# Shaping a minibinder for a peptidase S24/S26 domain

The surface this binder covers is a largely hydrophobic patch of strands, bordered by loops and by helices bearing charged side chains. It belongs to a peptidase S24/S26A/S26B/S26C domain-containing protein from a Gammaproteobacteria bacterium. Every structure and every effect on binding described here comes from computational prediction, and none has been measured.

Target sequence: MSDTDIKAQIEAELAQGSCAASELIALQVIGDSMEPEFKHGAIVVIDQDAVIRDRVYVLVMIEGGLALRQLLIEDERYIIQPLNDAYMHERQEVPQSALKGVIVQQTPPKGRRKDRIIYTYES

Starting binder, 63 residues: MKNDFPILIMTGKNVYFYQNGKQYSAKYEDKYVDLYGLDFKDIDKDTFLEMLEILLDVIKERQ

Computed backbone of the complex, before any changes:
Amino acid sequence: MSDTDIKAQIEAELAQGSCAASELIALQVIGDSMEPEFKHGAIVVIDQDAVIRDRVYVLVMIEGGLALRQLLIEDERYIIQPLNDAYMHERQEVPQSALKGVIVQQTPPKGRRKDRIIYTYES
Amino acid sequence: MKNDFPILIMTGKNVYFYQNGKQYSAKYEDKYVDLYGLDFKDIDKDTFLEMLEILLDVIKERQ
């Protein structure tokens, strides 16, 4: 199966996520673009039904595939950015349809269940 | 970030795992994943099992 077929299948599964049912995604972090909050090897849980709001951490489809970013909402514009300052050139506007869900939990690299961080995003 | 990171999706009665340009699928019933049809030749079984356990724990906590 080609990389193009895999990307299409992932997007179809993410789009199939029922409006009536919560779909959960686990993803292992690759790279350091979201340091210091998310380190390489961490496992994040993404909830497709979680509330989309300013400054949440999101799974997003961009050119080149899926990425993890912080979401900023400015006047109905969706702007994504890495947390690592070295990657701020990757800050970009995206359509709402590119947002595939919100990170609700992480387990740090080599972490145990007790080391997990739960994201409620309450201000 | 590249599309080669491990990703596991649980939807309905299906579990999909994507790694290294490969997709694998299994069935999820009654809190168990049926591993019988999975072929781990080209994927990291330890990563799959760790990610699956984390998701199953979240599902259990939400019940």
């Amino acid at each position: 199966m080609s990389d193009t077929d895999i990307k299409a299948q992932i997007e179809a599964e993410l789009a199939q996520g029922s409006c009536a049912a919560s779909e959960l995604i686990a993803l292992q972090v690759i790279g350091d673009s979201m340091e210091p909050e998310f380190k390489h090897g961490a496992i994040v849980v993404i909830d497709q039904d979680a509330v989309i709001r300013d400054r949440v951490y999101v799974l997003v489809m961009i050119e080149g595939g899926l990425a993890l970013r912080q979401l900023l909402i400015e006047d109905e514009r969706y702007i994504i950015q890495p947390l690592n300052d070295a990657y701020m050139h990757e800050r970009q506007e995206v359509p709402q349809s590119a947002l595939k869900g919100v990170i609700v939990q992480q387990t740090p690299p080599k972490g145990r269940r007790k080391d997990r961080i739960i994201y409620t995003y309450e201000s | 970030m590249k599309n080669d990171f491990p990703i596991l999706i649980m939807t309905g009665k299906n579990v999909y795992f994507y790694q290294n340009g490969k997709q694998y699928s299994a069935k999820y019933e009654d809190k168990y994943v049926d591993l019988y049809g999975l072929d781990f030749k080209d994927i990291d079984k330890d990563t799959f099992l760790e990610m699956l356990e984390i998701l199953l724990d979240v599902i259990k906590e939400r019940q």

At the start, the binder's first strand and the loop before it run alongside target residues L24 to Q28, joined by backbone hydrogen bonds. A binder helix covers target I43 and V45 and forms salt bridges with target D47, R113 and R116. All mutations are in the binder, and each step is made on, and compared with, the best design so far.

## Step 1

Q: On the binder's first strand, I7 packs against target I25 and L27, and T11 hydrogen-bonds to target E23. What do I7M and T11K do?

A: Predicted affinity is higher, and both mutations carry forward. M7 keeps the old contacts and adds target I10 and L66, while K11 forms a salt bridge with target E13. A flexible hydrophobic chain probably fills this patch better, and a positive charge suits the acidic neighbor, though their contributions cannot be separated. Binder Y16, Y18 and Q23 lose some packing.

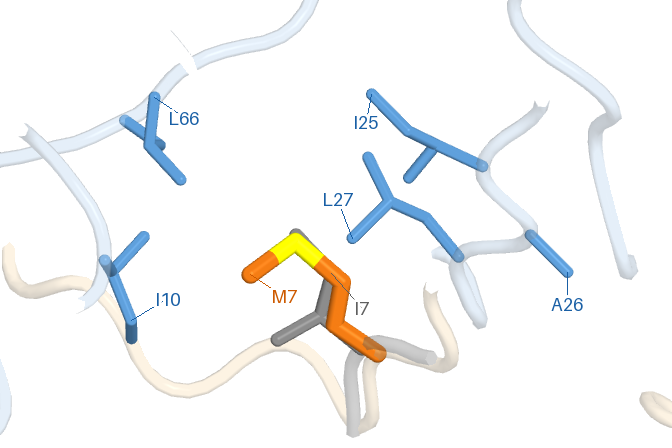
I7M beside target I10, I25, L27 and L66, with the old side chain gray, the new one orange and target residues blue. Here and below, any dashes link polar atoms that lie close in one sampled model; a bond that most other predictions lack is treated as absent in the text.

## Step 2

Q: Binder Q23, on the third strand, hydrogen-bonds to target Q9, and I59 in the helix only grazes target L24. What follows from Q23K and I59L?

A: Predicted binding is stronger, so this becomes the best design so far. K23 forms a salt bridge with target E13, L59 packs against target L24, and binder K11 gains a hydrogen bond to the E13 backbone. Added charge pairing, closer packing or both could be responsible.

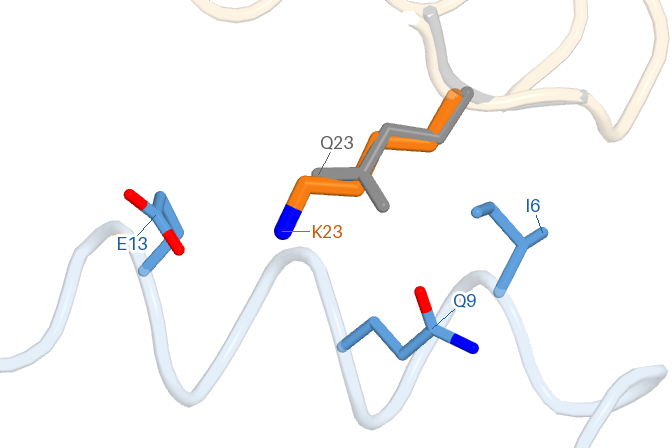
Q23K with target I6, Q9 and E13.

## Step 3

Q: Binder F5, in the opening loop, rests on target L27, I30 and L68. Binder L8, on the first strand, shares a backbone hydrogen bond with target A26. How do F5L and L8V fare?

A: The predicted effect is strongly negative, and the pair is dropped. L5 reaches only target I30, and binder M51 loses target Q28, although binder K2 gains a salt bridge with target D3. V8 keeps the backbone bond. Thinner packing at position 5 may contribute, but so may the loss of leucine's shape at position 8.

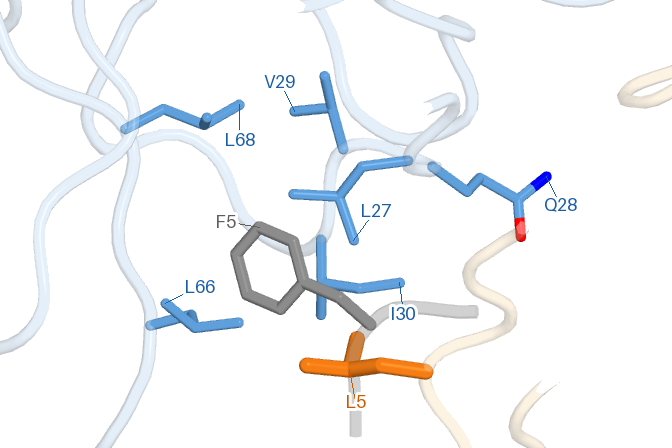
F5L among target L27, I30, L66 and L68.

## Step 4

Q: The binder's terminal M1 brushes target G64, G65 and L66, while F5 lies on target L27, I30 and L68. What about M1T with F5I?

A: Predicted affinity is lower, and neither is kept. T1 has no lasting target contact, and I5 holds target L27 and I30 but misses L68. Both replacements are shorter, so lost reach is a plausible cause.

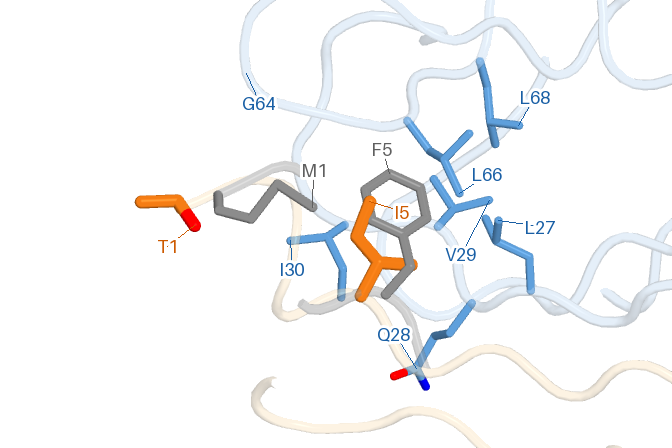
F5I and M1T near target L27, I30, G64 and L68.

## Step 5

Q: Binder M1 lightly touches target G64 to L66. Binder K11 packs on target E13 and E23, with a salt bridge and a hydrogen bond to E13. What happens with M1Q and K11I?

A: Binding is predicted to weaken, so the step 2 design stays. Q1 just grazes target G64, and I11 packs on target G17 and E23. Isoleucine cannot replace lysine's polar bonds to E13, which is a likely cost, though a role for M1 is not excluded.

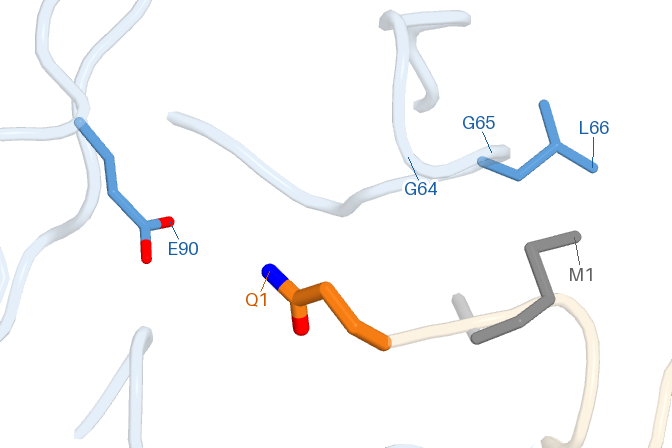
M1Q near target G64, G65, L66 and E90.

## Step 6

Q: Binder D4, in the opening loop, skims target I30, and L8 pairs through its backbone with target A26. What is the effect of D4L and L8Q?

A: Predicted binding is far weaker, and both are discarded. The model cannot place the binder reliably, so there are no new contacts to read. Glutamine can make the same backbone bond, which suggests that leucine's side chain might matter for supporting the strand. D4L could also contribute.

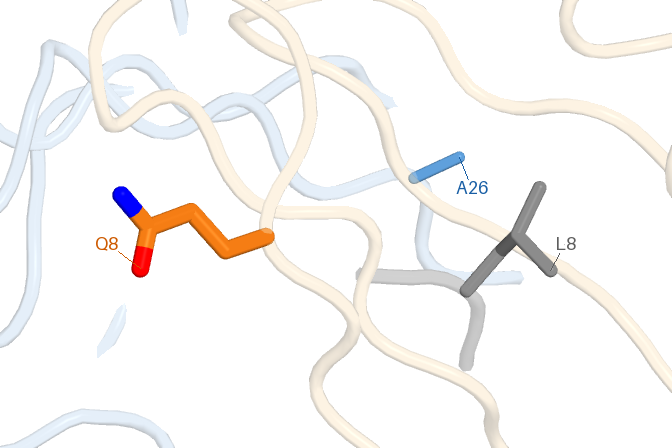
L8Q, overlaid on the earlier design's pose, beside target A26.

## Step 7

Q: Binder M7 contacts target I10, I25, L27 and L66, while E50 in the helix barely meets target I43. What comes of M7L and E50D?

A: Predicted affinity is about the same, and the best design so far stands. L7 retains only target I10 and L27, and D50 stays marginal. Binder M51 loses target Q28, but a new backbone hydrogen bond between binder G12 and target S22 may offset the lost packing.

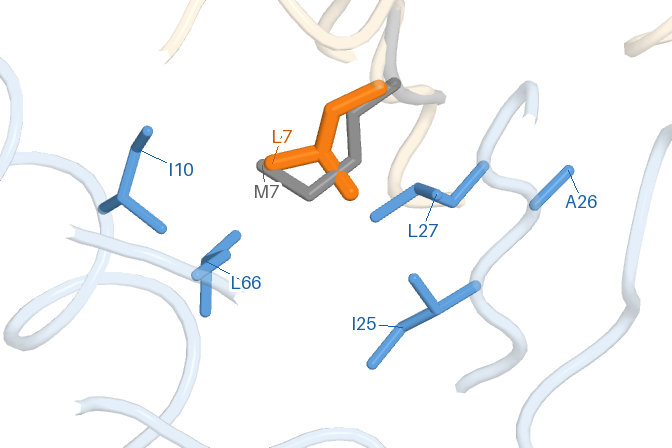
M7L among target I10, I25, L27 and L66.

## Step 8

Q: Binder F5 sits on target L27, I30 and L68, and I9 on the first strand packs against target E13 and I25. How does F5L do alongside I9W?

A: The predicted effect is roughly neutral, and neither is adopted. The binder shifts, with L5 on target L27 and I30, and W9 on target I10, C19 and I25. Its helix gains packing on target T107 and L24, while binder M10 loses its backbone bond to L24 and K11 loses some contact with target E13. Gains and losses seem to cancel. F5L is tolerable here, which casts more suspicion on L8V in step 3.

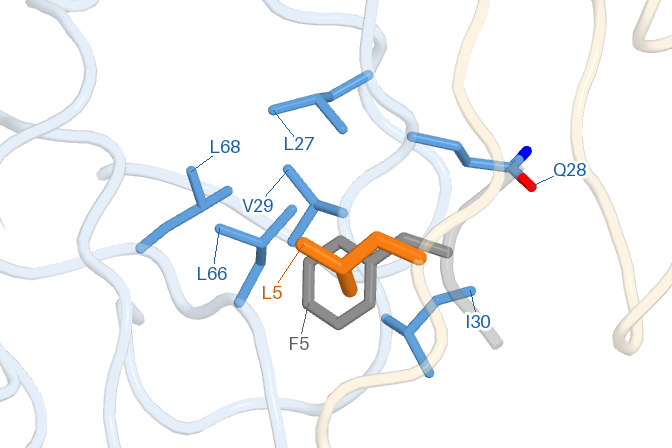
F5L with target L27, Q28, I30 and L68.

## Step 9

Q: On the binder's second strand, Y16 packs against target E13, and Y18 against target I6 and I10. What do Y16N and Y18I change?

A: Predicted binding hardly moves, and the tyrosines stay. N16 only brushes target E13, I18 makes no steady contact, and binder M7 and K11 lose some packing. The contacts do not explain why these losses cost so little.

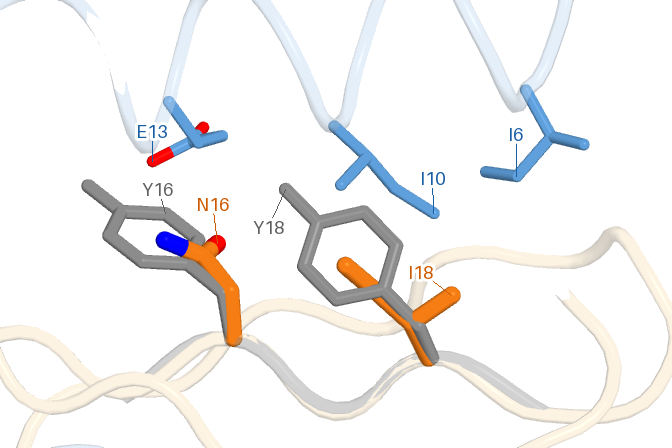
Y18I and Y16N opposite target I6, I10 and E13.

## Step 10

Q: Binder Y16 lies against target E13, and E61 in the helix forms salt bridges with target R113 and R116. What results from Y16R and E61R?

A: Predicted affinity is much lower, and the pair is rejected. No dependable pose emerges. Arginine at position 61 would face two positive target residues and probably be repelled, but Y16R may be harmful too.

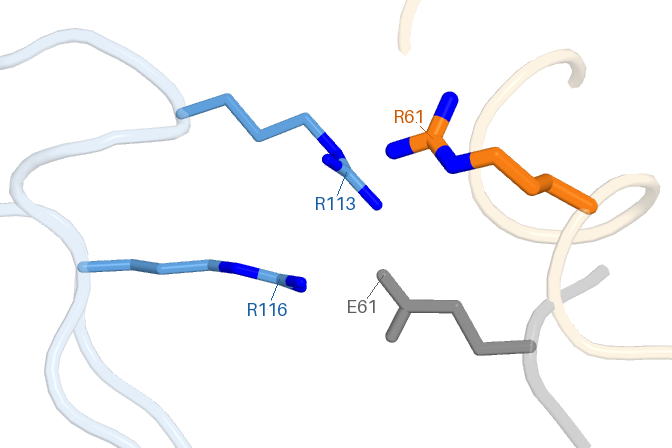
E61R, overlaid on the earlier design's pose, with target R113 and R116.

## Step 11

Q: Binder M10, on the first strand, has a backbone hydrogen bond with target L24, while L56 in the helix has no steady target contact. What do M10L and L56I bring?

A: There is little change in predicted binding, so neither carries forward. L10 preserves the backbone bond, and I56 likewise makes no steady contact. Both conservative swaps appear to leave the interface intact.

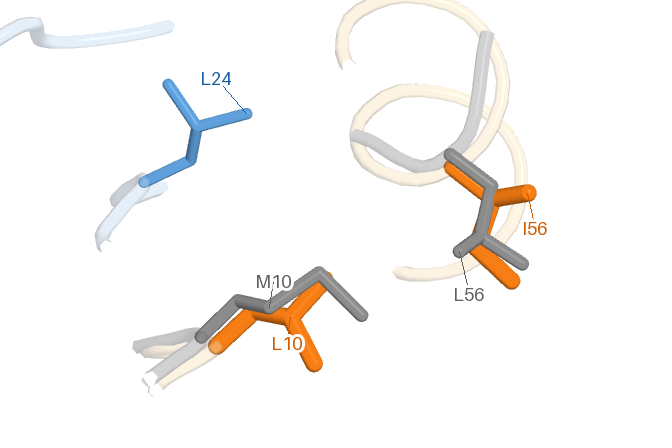
M10L and L56I, shown with target L24.

## Step 12

Q: In the binder's opening loop, N3 grazes target I6 and G64, and D4 grazes target I30. What follows from N3D and D4E?

A: Predicted affinity stays about level, and the step 2 design remains. Neither new residue holds a target contact, suggesting that the original light touches add little.

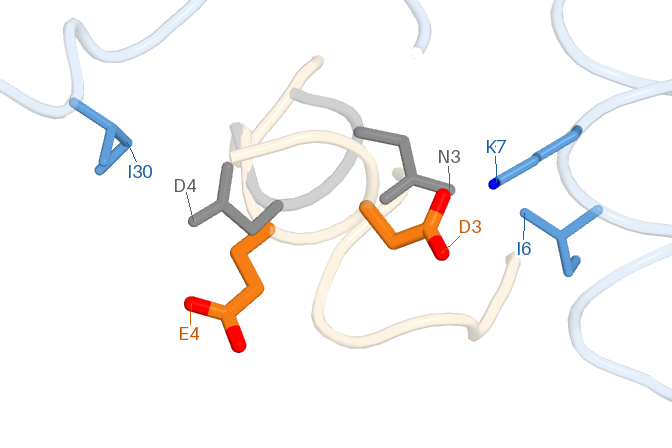
N3D and D4E near target I6, K7 and I30.

## Step 13

Q: Binder Y16 packs on target E13, and T47 in the helix barely reaches target Q28. How do Y16R and T47L fare?

A: The predicted effect is sharply negative, and both are dropped. The binder's placement is too uncertain to assign contacts. Y16R has now appeared in two such results, making it a suspect despite the acidic E13 nearby. Since asparagine was tolerated there, loss of the tyrosine ring alone is an unlikely explanation.

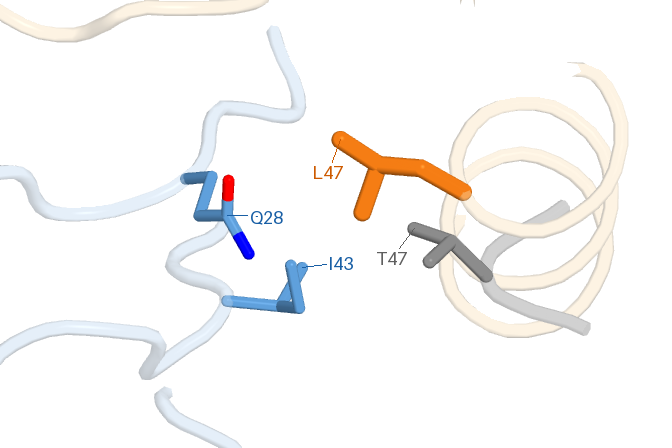
T47L near target Q28 and I43.

## Step 14

Q: Binder L8 shares a backbone bond with target A26, and K23 forms a salt bridge with target E13. What happens with L8R and K23Y?

A: Binding is predicted to be far weaker, with no trustworthy pose, and neither is retained. Tyrosine cannot form the salt bridge. However, valine, glutamine and arginine at position 8 have all accompanied large losses, suggesting a need for leucine, perhaps to pack the binder's own core.

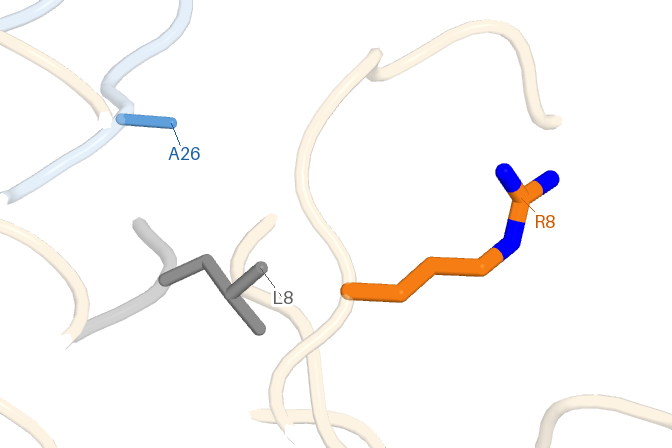
L8R, overlaid on the earlier design's pose, beside target A26.

## Step 15

Q: Binder D4 skims target I30, and Y18 packs against target I6 and I10. What is the result of D4G and Y18Q?

A: Predicted affinity falls, so the pair is set aside. G4 still skims target I30, while Q18 has no steady contact. Binder I9 gains target E23, but K11 loses its hydrogen bond to the target E13 backbone. Y18's contacts also vanished in step 9 without clear cost, so the lost hydrogen bond or a floppier glycine loop may matter more.

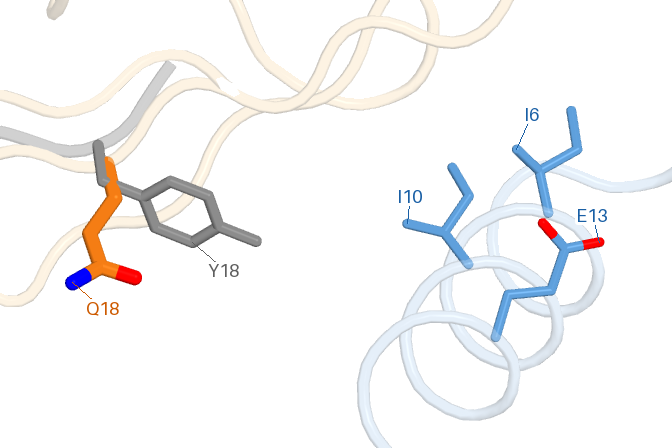
Y18Q opposite target I6, I10 and E13.

## Step 16

Q: Binder F5 contacts target L27, I30 and L68, and L59 packs on target L24. What do F5M and L59A do?

A: The predicted effect is positive, and this becomes the best design so far. M5 keeps those contacts and adds target Q28, L66 and A67. A59 only brushes target L24, and binder K23 loses its salt bridge to target E13. Methionine's long, unbranched chain probably fits this hollow better than the ring or the shorter branched residues, although F5M is not tested alone.

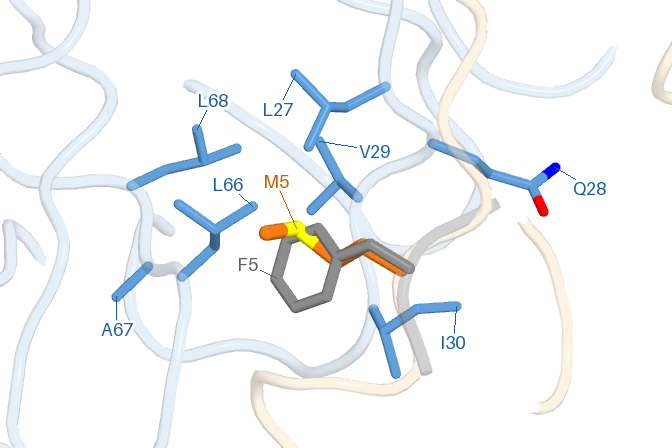
F5M among target L27, Q28, I30, L66, A67 and L68.

## Step 17

Q: Binder Y16 now barely meets target E13, while E61 still pairs with target R113 and R116. What comes of Y16H and E61L?

A: Predicted binding is much weaker, and both are discarded. The model finds no convincing pose. Leucine cannot make either salt bridge, a likely cost, but both E61 replacements came with a mutation at position 16, so the cause remains unresolved.

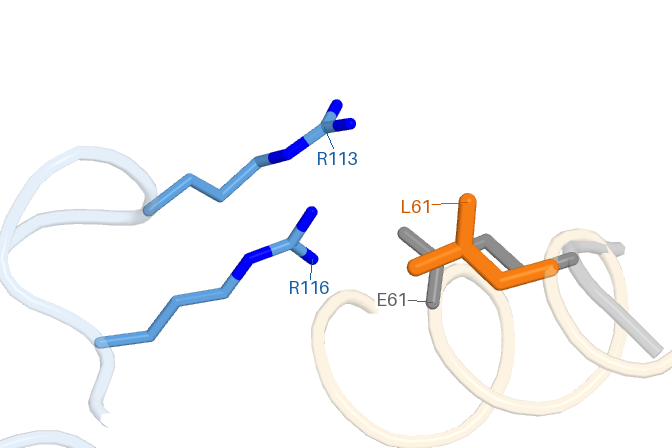
E61L with target R113 and R116.

## What this target wants from a binder

The best design overall comes from step 16 and differs from the start by F5M, I7M, T11K, Q23K and I59A. Its predicted affinity is far higher than the starting binder's, and its interface is modelled with confidence.

Final binder: MKNDMPMLIMKGKNVYFYQNGKKYSAKYEDKYVDLYGLDFKDIDKDTFLEMLEILLDVAKERQ

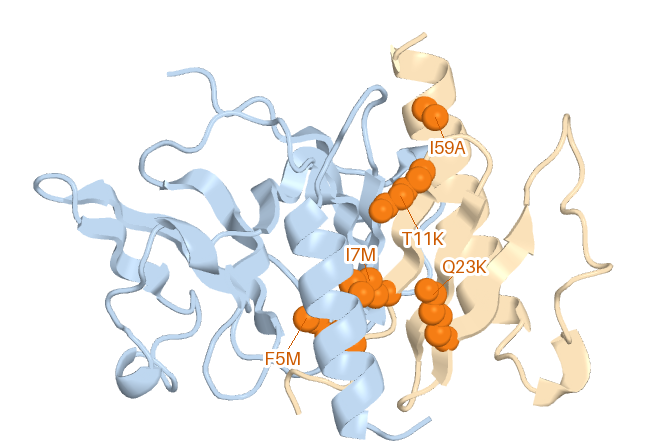
The whole final complex, with the target pale blue, the binder pale orange and side chains that differ from the start as orange spheres.

The predictions favor a binder whose P6, L8 and M10 pair through their backbones with target Q28, A26 and L24. Beside this pairing, they favor flexible hydrophobic side chains: methionine at binder position 5 for the hollow around target L27, I30, L66 and L68, and methionine at 7, where leucine also seems tolerated. Binder I9 covers target I25, and lysine at 11 suits target E13.

On the binder's helix, hydrophobic M51, I54, L55 and V58 cover the patch around target L24, A26, I43 and V45. Acidic D57 and E61 meet target R113, with E61 also reaching R116, and R62 meets target D47. Apart from E61, these helix residues are never varied, so their roles rest on modelled contacts alone. Binder K23's salt bridge and a bulky residue at 59 appear dispensable.

The predictions argue against replacing binder L8, removing the charge of K11 or E61, putting arginine or histidine at 16, and, more weakly, replacing M1 or using short branched residues at 5. Because every step changes two residues, each of these preferences is an inference.